Scientist: The surface this nanobody covers is a strand near the start of the target's chain, together with the helices beside it. The target is a plasmid stabilization protein from Opitutae, possibly a single domain of it. Residues are numbered straight along each chain, without antibody numbering.
Target: MGFEVILSAQAGRDLESIVRFLAQRNPAAAERLGNALIDDALSLADFPHRGGLLRERPGFRRIVHRPWFVILYRVDETRALVEIVRFWDARQDPAALAGLSLVQE
Starting binder: QVQLVESGGGLAQAGGSLRLSCAASGRTISSLTTAWFRQPPGKEREFVAAGYGNGFYIYYADSVKGRFTISRDNAKNTVYLQMNSLKPEDTAVYYCAAGDSLNFKAEERYRYWGQGTQVTVSS

Predicted structure:
């Protein structure tokens, strides 16, 4: 009965790239990471608004899969839908975190 | 439009193996969640296994974990279910399903369904 969760095309490519990069060195760890990231995205089905709203991207929210993976998403209330827009490894592009400020008020 | 056609069902003895295939047409499966469900005689349809992407996300029902393996061949646009160590309780009509949703256990989230293939496991 929760929200439907889908991946955008770019989020799918992000996830594939993250998993493929690790798989070259540790295939078992890559499988666990891919599963964990999808499980975190799925958690939004029950709590679609638990991520903070972004200032620089109106209508978008983010959560962090500890310790450094960012999941960018948006919520369509009318369709009861969460769309995952990006998966992002903050270690590989720390400057991108600066564009993901949360709305404080 | 995605069309799914299952094959590979049949009769097996307990302890045996079968490999189910699900050929997809109309759209590549690489961008879809794909799953297997089964309906045992006289029971509700139940989740068996699901996968997304090139195999980096895979999930199994507890009753089949360690015995069944879901996989895919993107060149053939086909999903497989390798069923080993078969038991009589694995007897069911097996359905292939596909959709855009990550809510992989919820059958109502799958847009596309095959017609099913019978698997019968005798003791």
């Amino acid at each position: 009965m929760g929200f439907e969760v889908i991946l955008s095309a770019q989020a799918g490519r992000d996830l594939e790239s993250i998993v493929r990069f690790l798989a070259q060195r540790n295939p078992a760890a890559a499988e666990r990471l891919g599963n964990a990231l999808i499980d975190d995205a799925l958690s939004l089905a029950d709590f679609p608004h638990r991520g903070g709203l972004l200032r620089e991207r109106p209508g978008f929210r983010r959560i962090v899969h500890r310790p450094w993976f960012v999941i960018l998403y948006r919520v369509d209330e009318t369709r009861a839908l969460v769309e995952i827009v990006r998966f992002w490894d903050a270690r590989q592009d720390p400057a991108a975190l600066a564009g993901l400020s949360l709305v404080q008020e | 439009q995605v069309q799914l056609v299952e094959s590979g069902g049949g009769l097996a003895q307990a302890g045996g193996s079968l490999r189910l295939s699900c050929a997809a047409s109309g759209r590549t499966i690489s961008s879809l969640t794909t799953a297997w469900f089964r309906q045992p005689p006289g029971k509700e349809r139940e989740f068996v296994a699901a996968g997304y992407g090139n195999g980096f996300y895979i999930y199994y029902a507890d009753s089949v974990k360690g015995r069944f393996t879901i996989s895919r061949d993107n060149a053939k646009n086909t999903v497989y279910l390798q069923m080993n160590s078969l038991k009589p309780e694995d007897t069911a009509v097996y359905y292939c399903a596909a959709g855009d949703s990550l809510n992989f256990k919820a059958e109502e989230r799958y847009r596309y369904w095959g017609q099913g293939t019978q698997v019968t496991v005798s003791s």
What holds the two together at the outset?

Colleague: Two of the binder's loops. In CDR3, Leu102 pairs backbone to backbone with target Val5 and rests on target Val5, Leu7 and Leu42. The Asn103 side chain hydrogen-bonds to the backbone of target Phe3 and Val5, Phe104 covers target Leu42, Ser101 sits against target Glu4, and Arg109 forms a salt bridge with that same Glu4. In CDR2, Phe56 lies among target Leu15, Glu16, Val19 and Ile38, while Tyr57 rests on target Asn35 and Ile38 and hydrogen-bonds to Asp39. Tyr52 touches target Leu7, and Asn54 hydrogen-bonds to Glu16. Structures and verdicts alike are computed: they say how binding is expected to shift, not how it has been seen to shift.

Scientist: Does Phe56Thr/Ser101Glu/Leu102Val make this a better binder?

Colleague: No, a far worse one, by prediction. The model finds no dependable placement for this candidate, so there are no new contacts to read. Phe56 and Leu102 both give up bulk that covered greasy target residues. Glu101 would also bring a negative charge towards target Glu4, which probably hurts, though the three changes can't be separated.

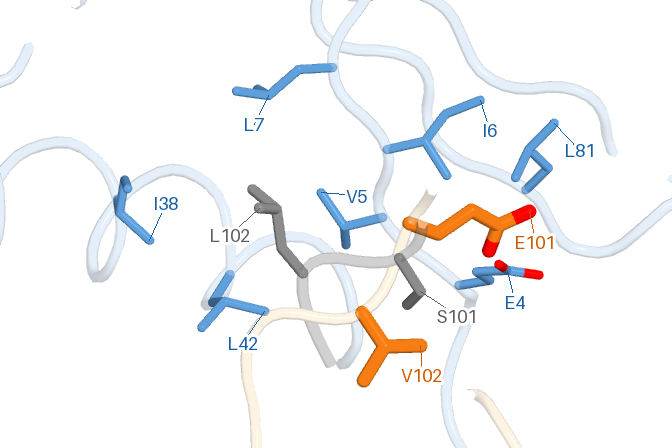
Close-up of Leu102Val/Ser101Glu laid onto the earlier pose, with the old side chains gray, the new ones orange and target residues including Glu4, Val5, Leu7 and Leu42 blue. In every panel, a dashed line is a polar contact in that particular model; the text counts only contacts that most of the models share.

Scientist: So the starting binder is still the running best. Could you say whether Ser101Ile/Asn103Gln is a favourable change for binding the target?

Colleague: Unfavourable, the prediction says. Yet Gln103 keeps the hydrogen bonds to the backbone of target Phe3 and Val5 and gains contact with Glu4, Val5 and Leu42, while Ile101 still lies against Glu4. The contacts don't account for the drop. One possibility is that a greasy isoleucine suits the charged Glu4 less well than a small, polar serine.

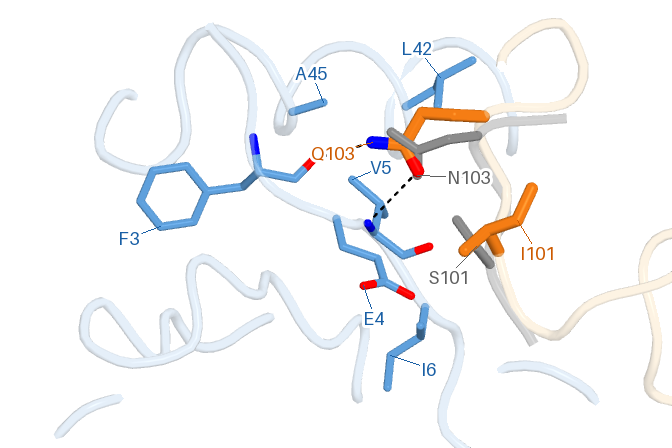
Close-up of Asn103Gln/Ser101Ile, with target residues including Phe3, Glu4, Val5 and Leu42.

Scientist: Were the binder to carry Tyr57Trp/Asn103Ser/Phe104Ser instead, how would it fare against the running best?

Colleague: Likely far worse, as modelled, and again without a trustworthy pose. In the running best, Tyr57 hydrogen-bonds to target Asp39, Asn103 holds the strand's backbone, and Phe104 covers Leu42. Serine at 104 is too small and polar to replace phenylalanine's cover, which may be part of the trouble. The share of each change is unknown.

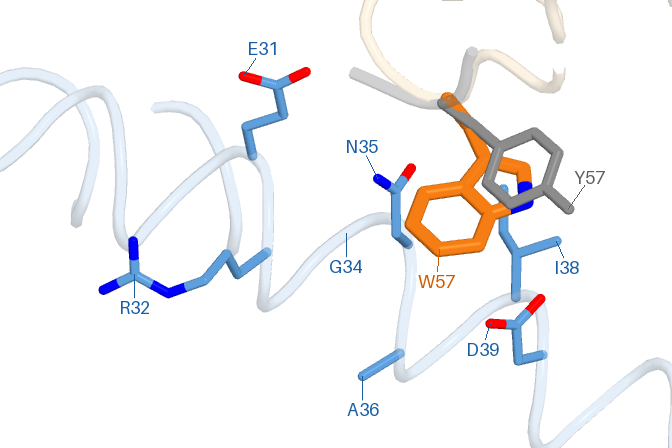
Close-up of Tyr57Trp laid onto the earlier pose, with target residues including Asn35, Ile38 and Asp39.

Scientist: Is Ile58Leu/Ser101Asp/Leu102Gly an upgrade over the running best for binding?

Colleague: No, it's a steep downgrade in the predictions, and the binder has no settled position on the target. Ile58 only grazes target Asn35, so little was at stake there. Gly102, though, has no side chain to rest on target Val5, Leu7 and Leu42, and Asp101 would set another acid near Glu4. Either could plausibly contribute.

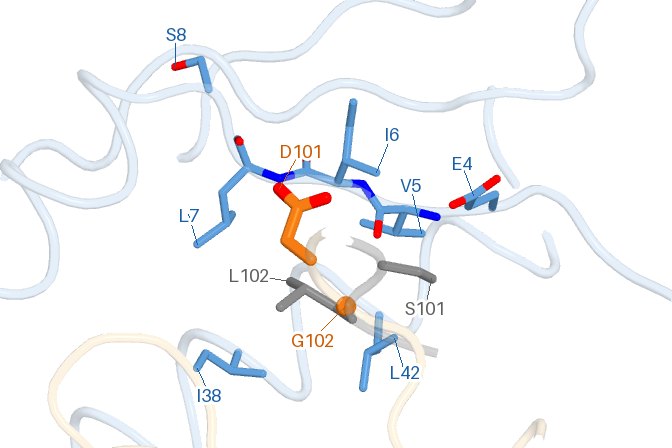
Close-up of Leu102Gly/Ser101Asp laid onto the earlier pose, with target residues including Glu4, Val5, Leu7 and Leu42.

Scientist: Does Phe56Tyr/Tyr57Gly make the starting binder a better one?

Colleague: Yes, it's predicted to, and it becomes the running best. Tyr56 stays on target Leu15, Val19 and Ile38, trading Glu16 for Gly34. Gly57 loses the old tyrosine's contacts, including the hydrogen bond to Asp39, but its backbone now hydrogen-bonds to Asn35. Binder Tyr52 also reaches Ile38. Perhaps the small glycine lets the loop sit closer; the pair was not split, so neither change earns the credit alone.

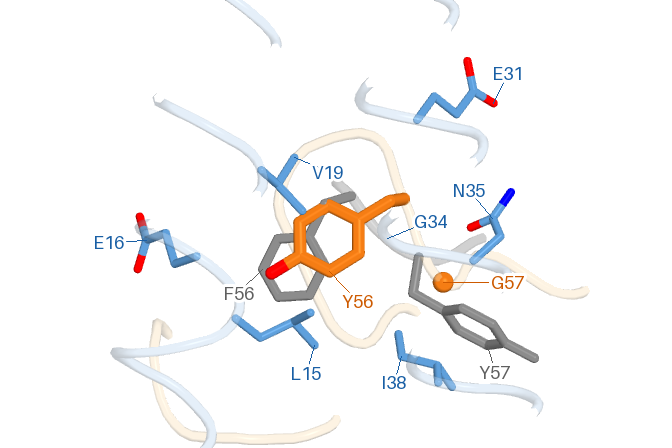
Close-up of Phe56Tyr/Tyr57Gly, with target residues including Leu15, Val19, Gly34, Asn35 and Ile38.

Scientist: On that new background, is Tyr56Ser/Ser101Asp/Arg109Tyr a favourable change?

Colleague: Unfavourable, and by a wide margin in the prediction, with no reliable pose. Before the change, Tyr56 covers target Leu15, Val19, Gly34 and Ile38, Ser101 hydrogen-bonds to the backbone of Val5, and Arg109 holds Glu4 by a salt bridge. Tyrosine can't replace arginine's positive charge, and Asp101 adds a negative one nearby, so the charge balance around Glu4 probably suffers.

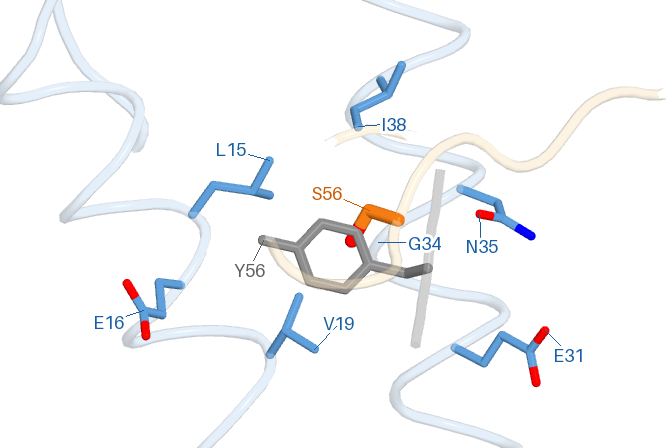
Close-up of Tyr56Ser, with target residues including Leu15, Val19, Gly34 and Ile38.

Scientist: Were the running best to carry Gly55Arg/Leu102Met, how would it fare?

Colleague: Likely worse than it does now, according to the model. On paper the contacts grow: Met102 keeps the backbone pairing with target Val5 and its hold on Leu7 and Ile38, then adds Ala41 and Leu42, while Arg55 lands on Pro27. Nothing in those contacts explains the loss, and it can't be pinned on either change.

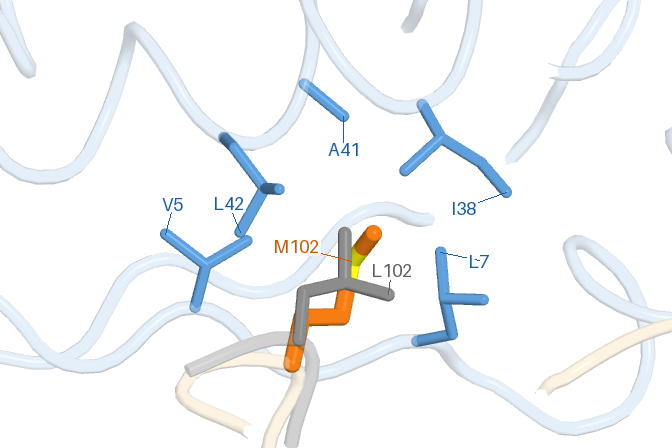
Close-up of Leu102Met, with target residues Val5, Leu7, Ile38, Ala41 and Leu42.

Scientist: Is Tyr59Trp/Asp100Lys/Ser101Ile an upgrade over the running best?

Colleague: No, a downgrade, by prediction. Trp59 rests on target Ile38 but loses tyrosine's hydrogen bond to Asp39. Ile101 touches Glu4 and Ile6 but gives up serine's hydrogen bond to the backbone of Val5. Lys100 stays against Ile6, as Asp100 did. The likeliest reason is that greasy contact doesn't repay the lost polar bonds.

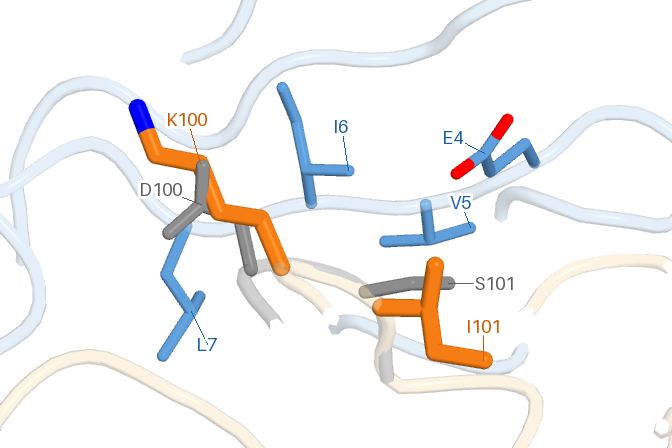
Close-up of Ser101Ile/Asp100Lys, with target residues Glu4, Val5, Ile6 and Leu7.

Scientist: Does Asn54Lys/Gly99Arg/Arg109Lys make for a better binder?

Colleague: Yes, a better one as predicted, and the new running best. Arg99 now forms the salt bridge with target Glu4, while Lys109 merely brushes that residue. Lys54, like Asn54 just before it, has no steady partner. Binder Tyr59 and Leu102 gain Leu42, though Tyr52 and Tyr56 let go of Ile38 and Leu102 lets go of Val5. Position 99 may simply offer the positive charge a better approach, but the three changes came together.

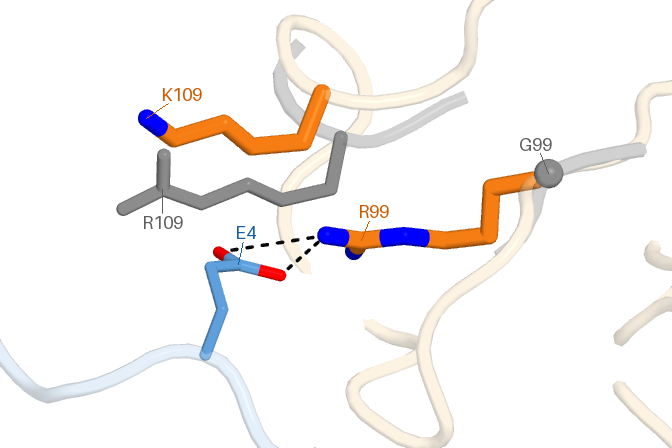
Close-up of Arg109Lys/Gly99Arg, the old binder laid onto the new pose, with target residue Glu4.

Scientist: With Arg99 in place, would Tyr56Ile/Arg99Ala/Phe104Ile be favourable?

Colleague: No, strongly unfavourable in the prediction. Ile56 still finds target Leu15, Glu16, Gly34 and Ile38, but Ala99 has no charge to offer Glu4, and Ile104 no longer reaches Leu42. Elsewhere, Ser101 drops its hydrogen bond to Glu4, and Tyr59 comes off Leu42. The missing salt bridge is a reasonable suspect, not an isolated cause.

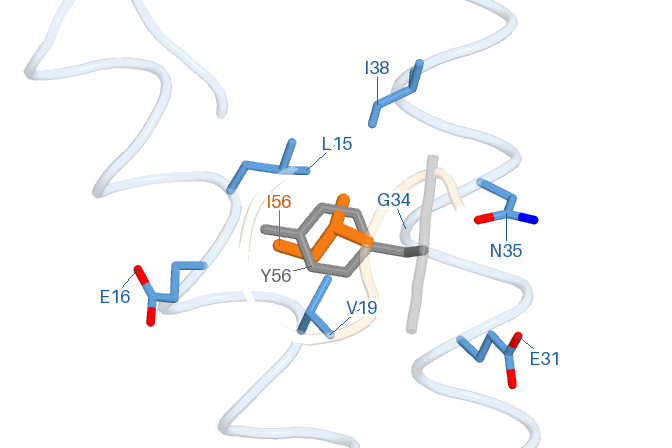
Close-up of Tyr56Ile, with target residues including Leu15, Glu16, Gly34 and Ile38.

Scientist: And were it to carry Tyr56Lys/Asn103Tyr/Lys109His, how would it compare with the running best?

Colleague: Likely far worse, on the model's reckoning, with no pose worth reading. Lys109 had little contact to lose. Lys56 would swap an aromatic ring for a charged chain beside target Leu15 and Val19, and Tyr103 would replace the compact Asn103 that bonds to the backbone of Phe3 and Val5. Both look like poor fits, but the blame can't be divided.

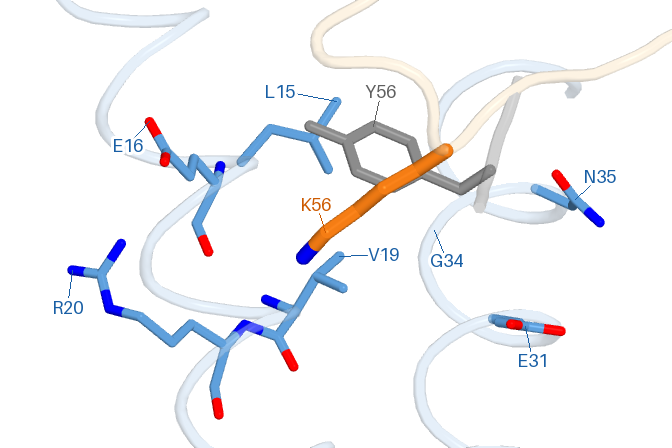
Close-up of Tyr56Lys laid onto the earlier pose, with target residues including Leu15, Glu16, Val19 and Gly34.

Scientist: Is Tyr56Phe/Gly57Tyr, which restores both starting residues, an upgrade now?

Colleague: No, it's a large downgrade, as computed. Phe56 keeps only target Leu15. Tyr57 retains the backbone hydrogen bond to Asn35 and adds Ile38, and Lys54 even gains a salt bridge with Glu16. Against that, binder Tyr59 loses Ile38, Leu42 and its hydrogen bond to Asp39. Bulk at 57 may crowd its neighbours.

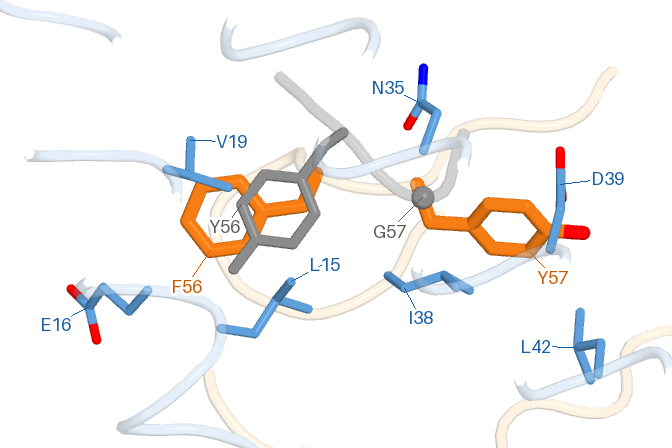
Close-up of Tyr56Phe/Gly57Tyr, with target residues including Leu15, Asn35, Ile38 and Asp39.

Scientist: Does Tyr52Gln/Arg99His/Asn103Phe make the running best a better binder?

Colleague: No, a much worse one, the predictions say, and no placement holds up. Tyr52 loses its ring beside target Leu7. Phe103 can't make the side-chain hydrogen bonds Asn103 gives the backbone of Phe3 and Val5, and His99 is a weaker source of positive charge for Glu4 than arginine. Those last two losses probably matter, in unknown proportion.

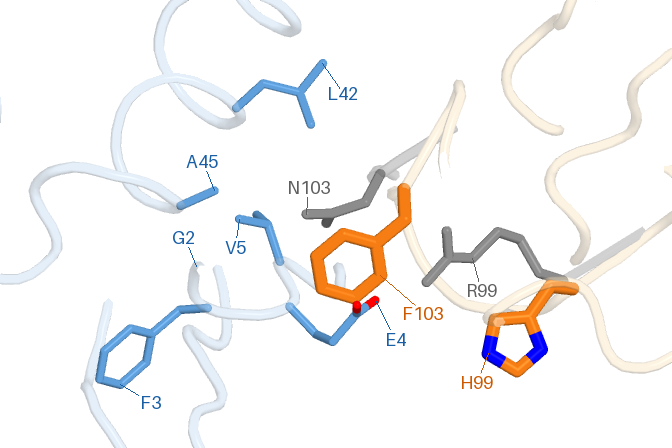
Close-up of Asn103Phe/Arg99His laid onto the earlier pose, with target residues including Phe3, Glu4, Val5 and Leu42.

Scientist: Could you say whether Thr34Val/Tyr52Ser/Ile58Gln is favourable?

Colleague: Favourable, by prediction, and it becomes the running best. Val34, in CDR1, has no steady contact, as before. Ser52 gives up target Leu7. The backbone at Gln58 takes over the hydrogen bond to Asn35 from Gly57. Lys54 now rests on Gly12, Tyr56 adds Glu16, and Leu102 regains Val5 while leaving Ile38. A smaller residue at 52 might let the loop resettle, but which change helps is unresolved.

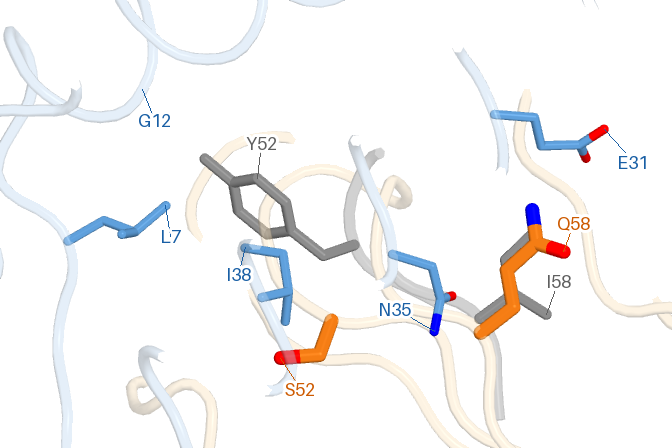
Close-up of Tyr52Ser/Ile58Gln, with target residues including Leu7, Gly12, Asn35 and Ile38.

Scientist: Were this version to carry Tyr56Arg/Ser101Thr/Leu102Ile, how would it fare?

Colleague: Likely far worse than the running best, in the model's view, with no dependable pose. Thr101 and Ile102 are modest swaps on paper. Arg56 is the starker one, putting a charge where an aromatic ring covered target Leu15 and Val19, so it is a plausible culprit, though untested alone.

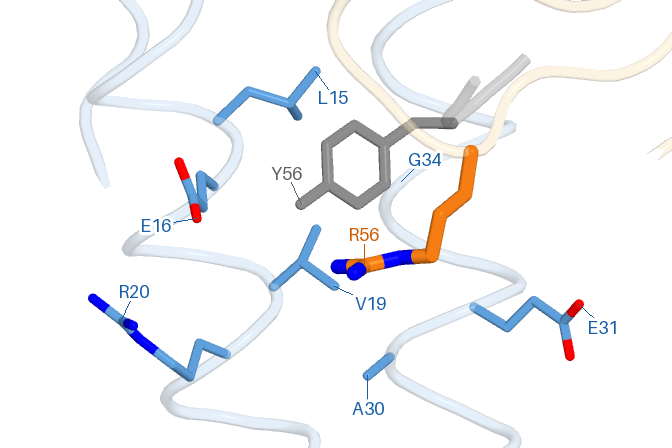
Close-up of Tyr56Arg laid onto the earlier pose, with target residues including Leu15, Glu16, Val19 and Gly34.

Scientist: Is Gly53Ala/Phe104His an upgrade over the running best?

Colleague: No, a downgrade, by prediction. His104 only skims target Leu42, where Phe104 rested firmly, and Ala53 loses glancing touches. Tyr56 swaps Glu16 for Ile38, Leu102 swaps Leu7 for Ile38, and the backbone bond to Asn35 returns to Gly57. Histidine is more polar than phenylalanine, which probably suits Leu42 less.

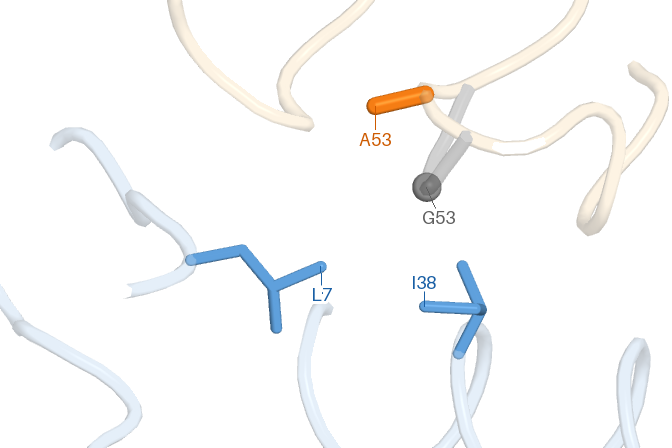
Close-up of Gly53Ala, with target residues Leu7 and Ile38.

Scientist: Which design stands at the end, then?

Colleague: The one carrying Thr34Val/Tyr52Ser/Ile58Gln on top of the earlier gains. It is predicted to bind far better than the starting binder, though whether it binds at all is unknown.
Final binder: QVQLVESGGGLAQAGGSLRLSCAASGRTISSLTVAWFRQPPGKEREFVAAGSGKGYGQYYADSVKGRFTISRDNAKNTVYLQMNSLKPEDTAVYYCAARDSLNFKAEEKYRYWGQGTQVTVSS

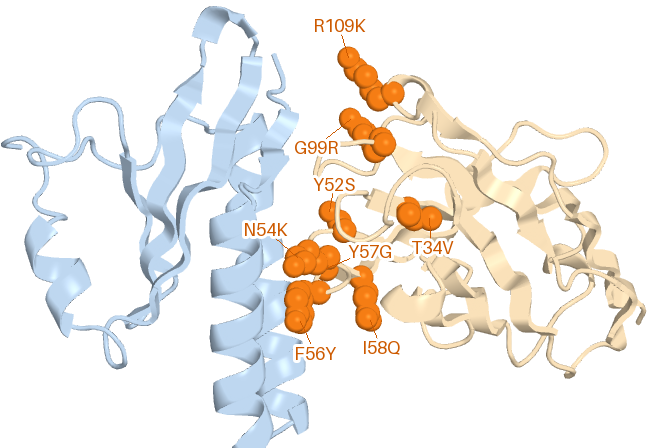
The whole final complex, target pale blue and binder pale orange, with the side chains that differ from the start as orange spheres.

Scientist: What does this target want from a binder?

Colleague: The predictions favour a CDR3 that lines up along the target's strand. Leu102 pairs with Val5 and covers Leu7 and Leu42; valine, glycine, methionine and isoleucine all came in candidates that fell. Asn103 suits the exposed backbone of Phe3 and Val5, and no replacement kept pace. Position 104 wants a phenylalanine over Leu42, rather than serine, isoleucine or histidine.

Glu4 asks for a positive charge, best supplied by Arg99, with a small polar serine at 101. Acids at 101 are best avoided, and isoleucine there did no better than the running best.

In CDR2, position 56 wants a tyrosine against Leu15, Val19 and Gly34; small, charged or aliphatic stand-ins all sat in candidates predicted far worse. Glycine at 57 looks preferable to a bulky residue, and Tyr59 is worth keeping for Asp39. Position 52 seems to tolerate serine. Most of these changes travelled in groups, so treat each preference as a lead to test singly, not a settled rule.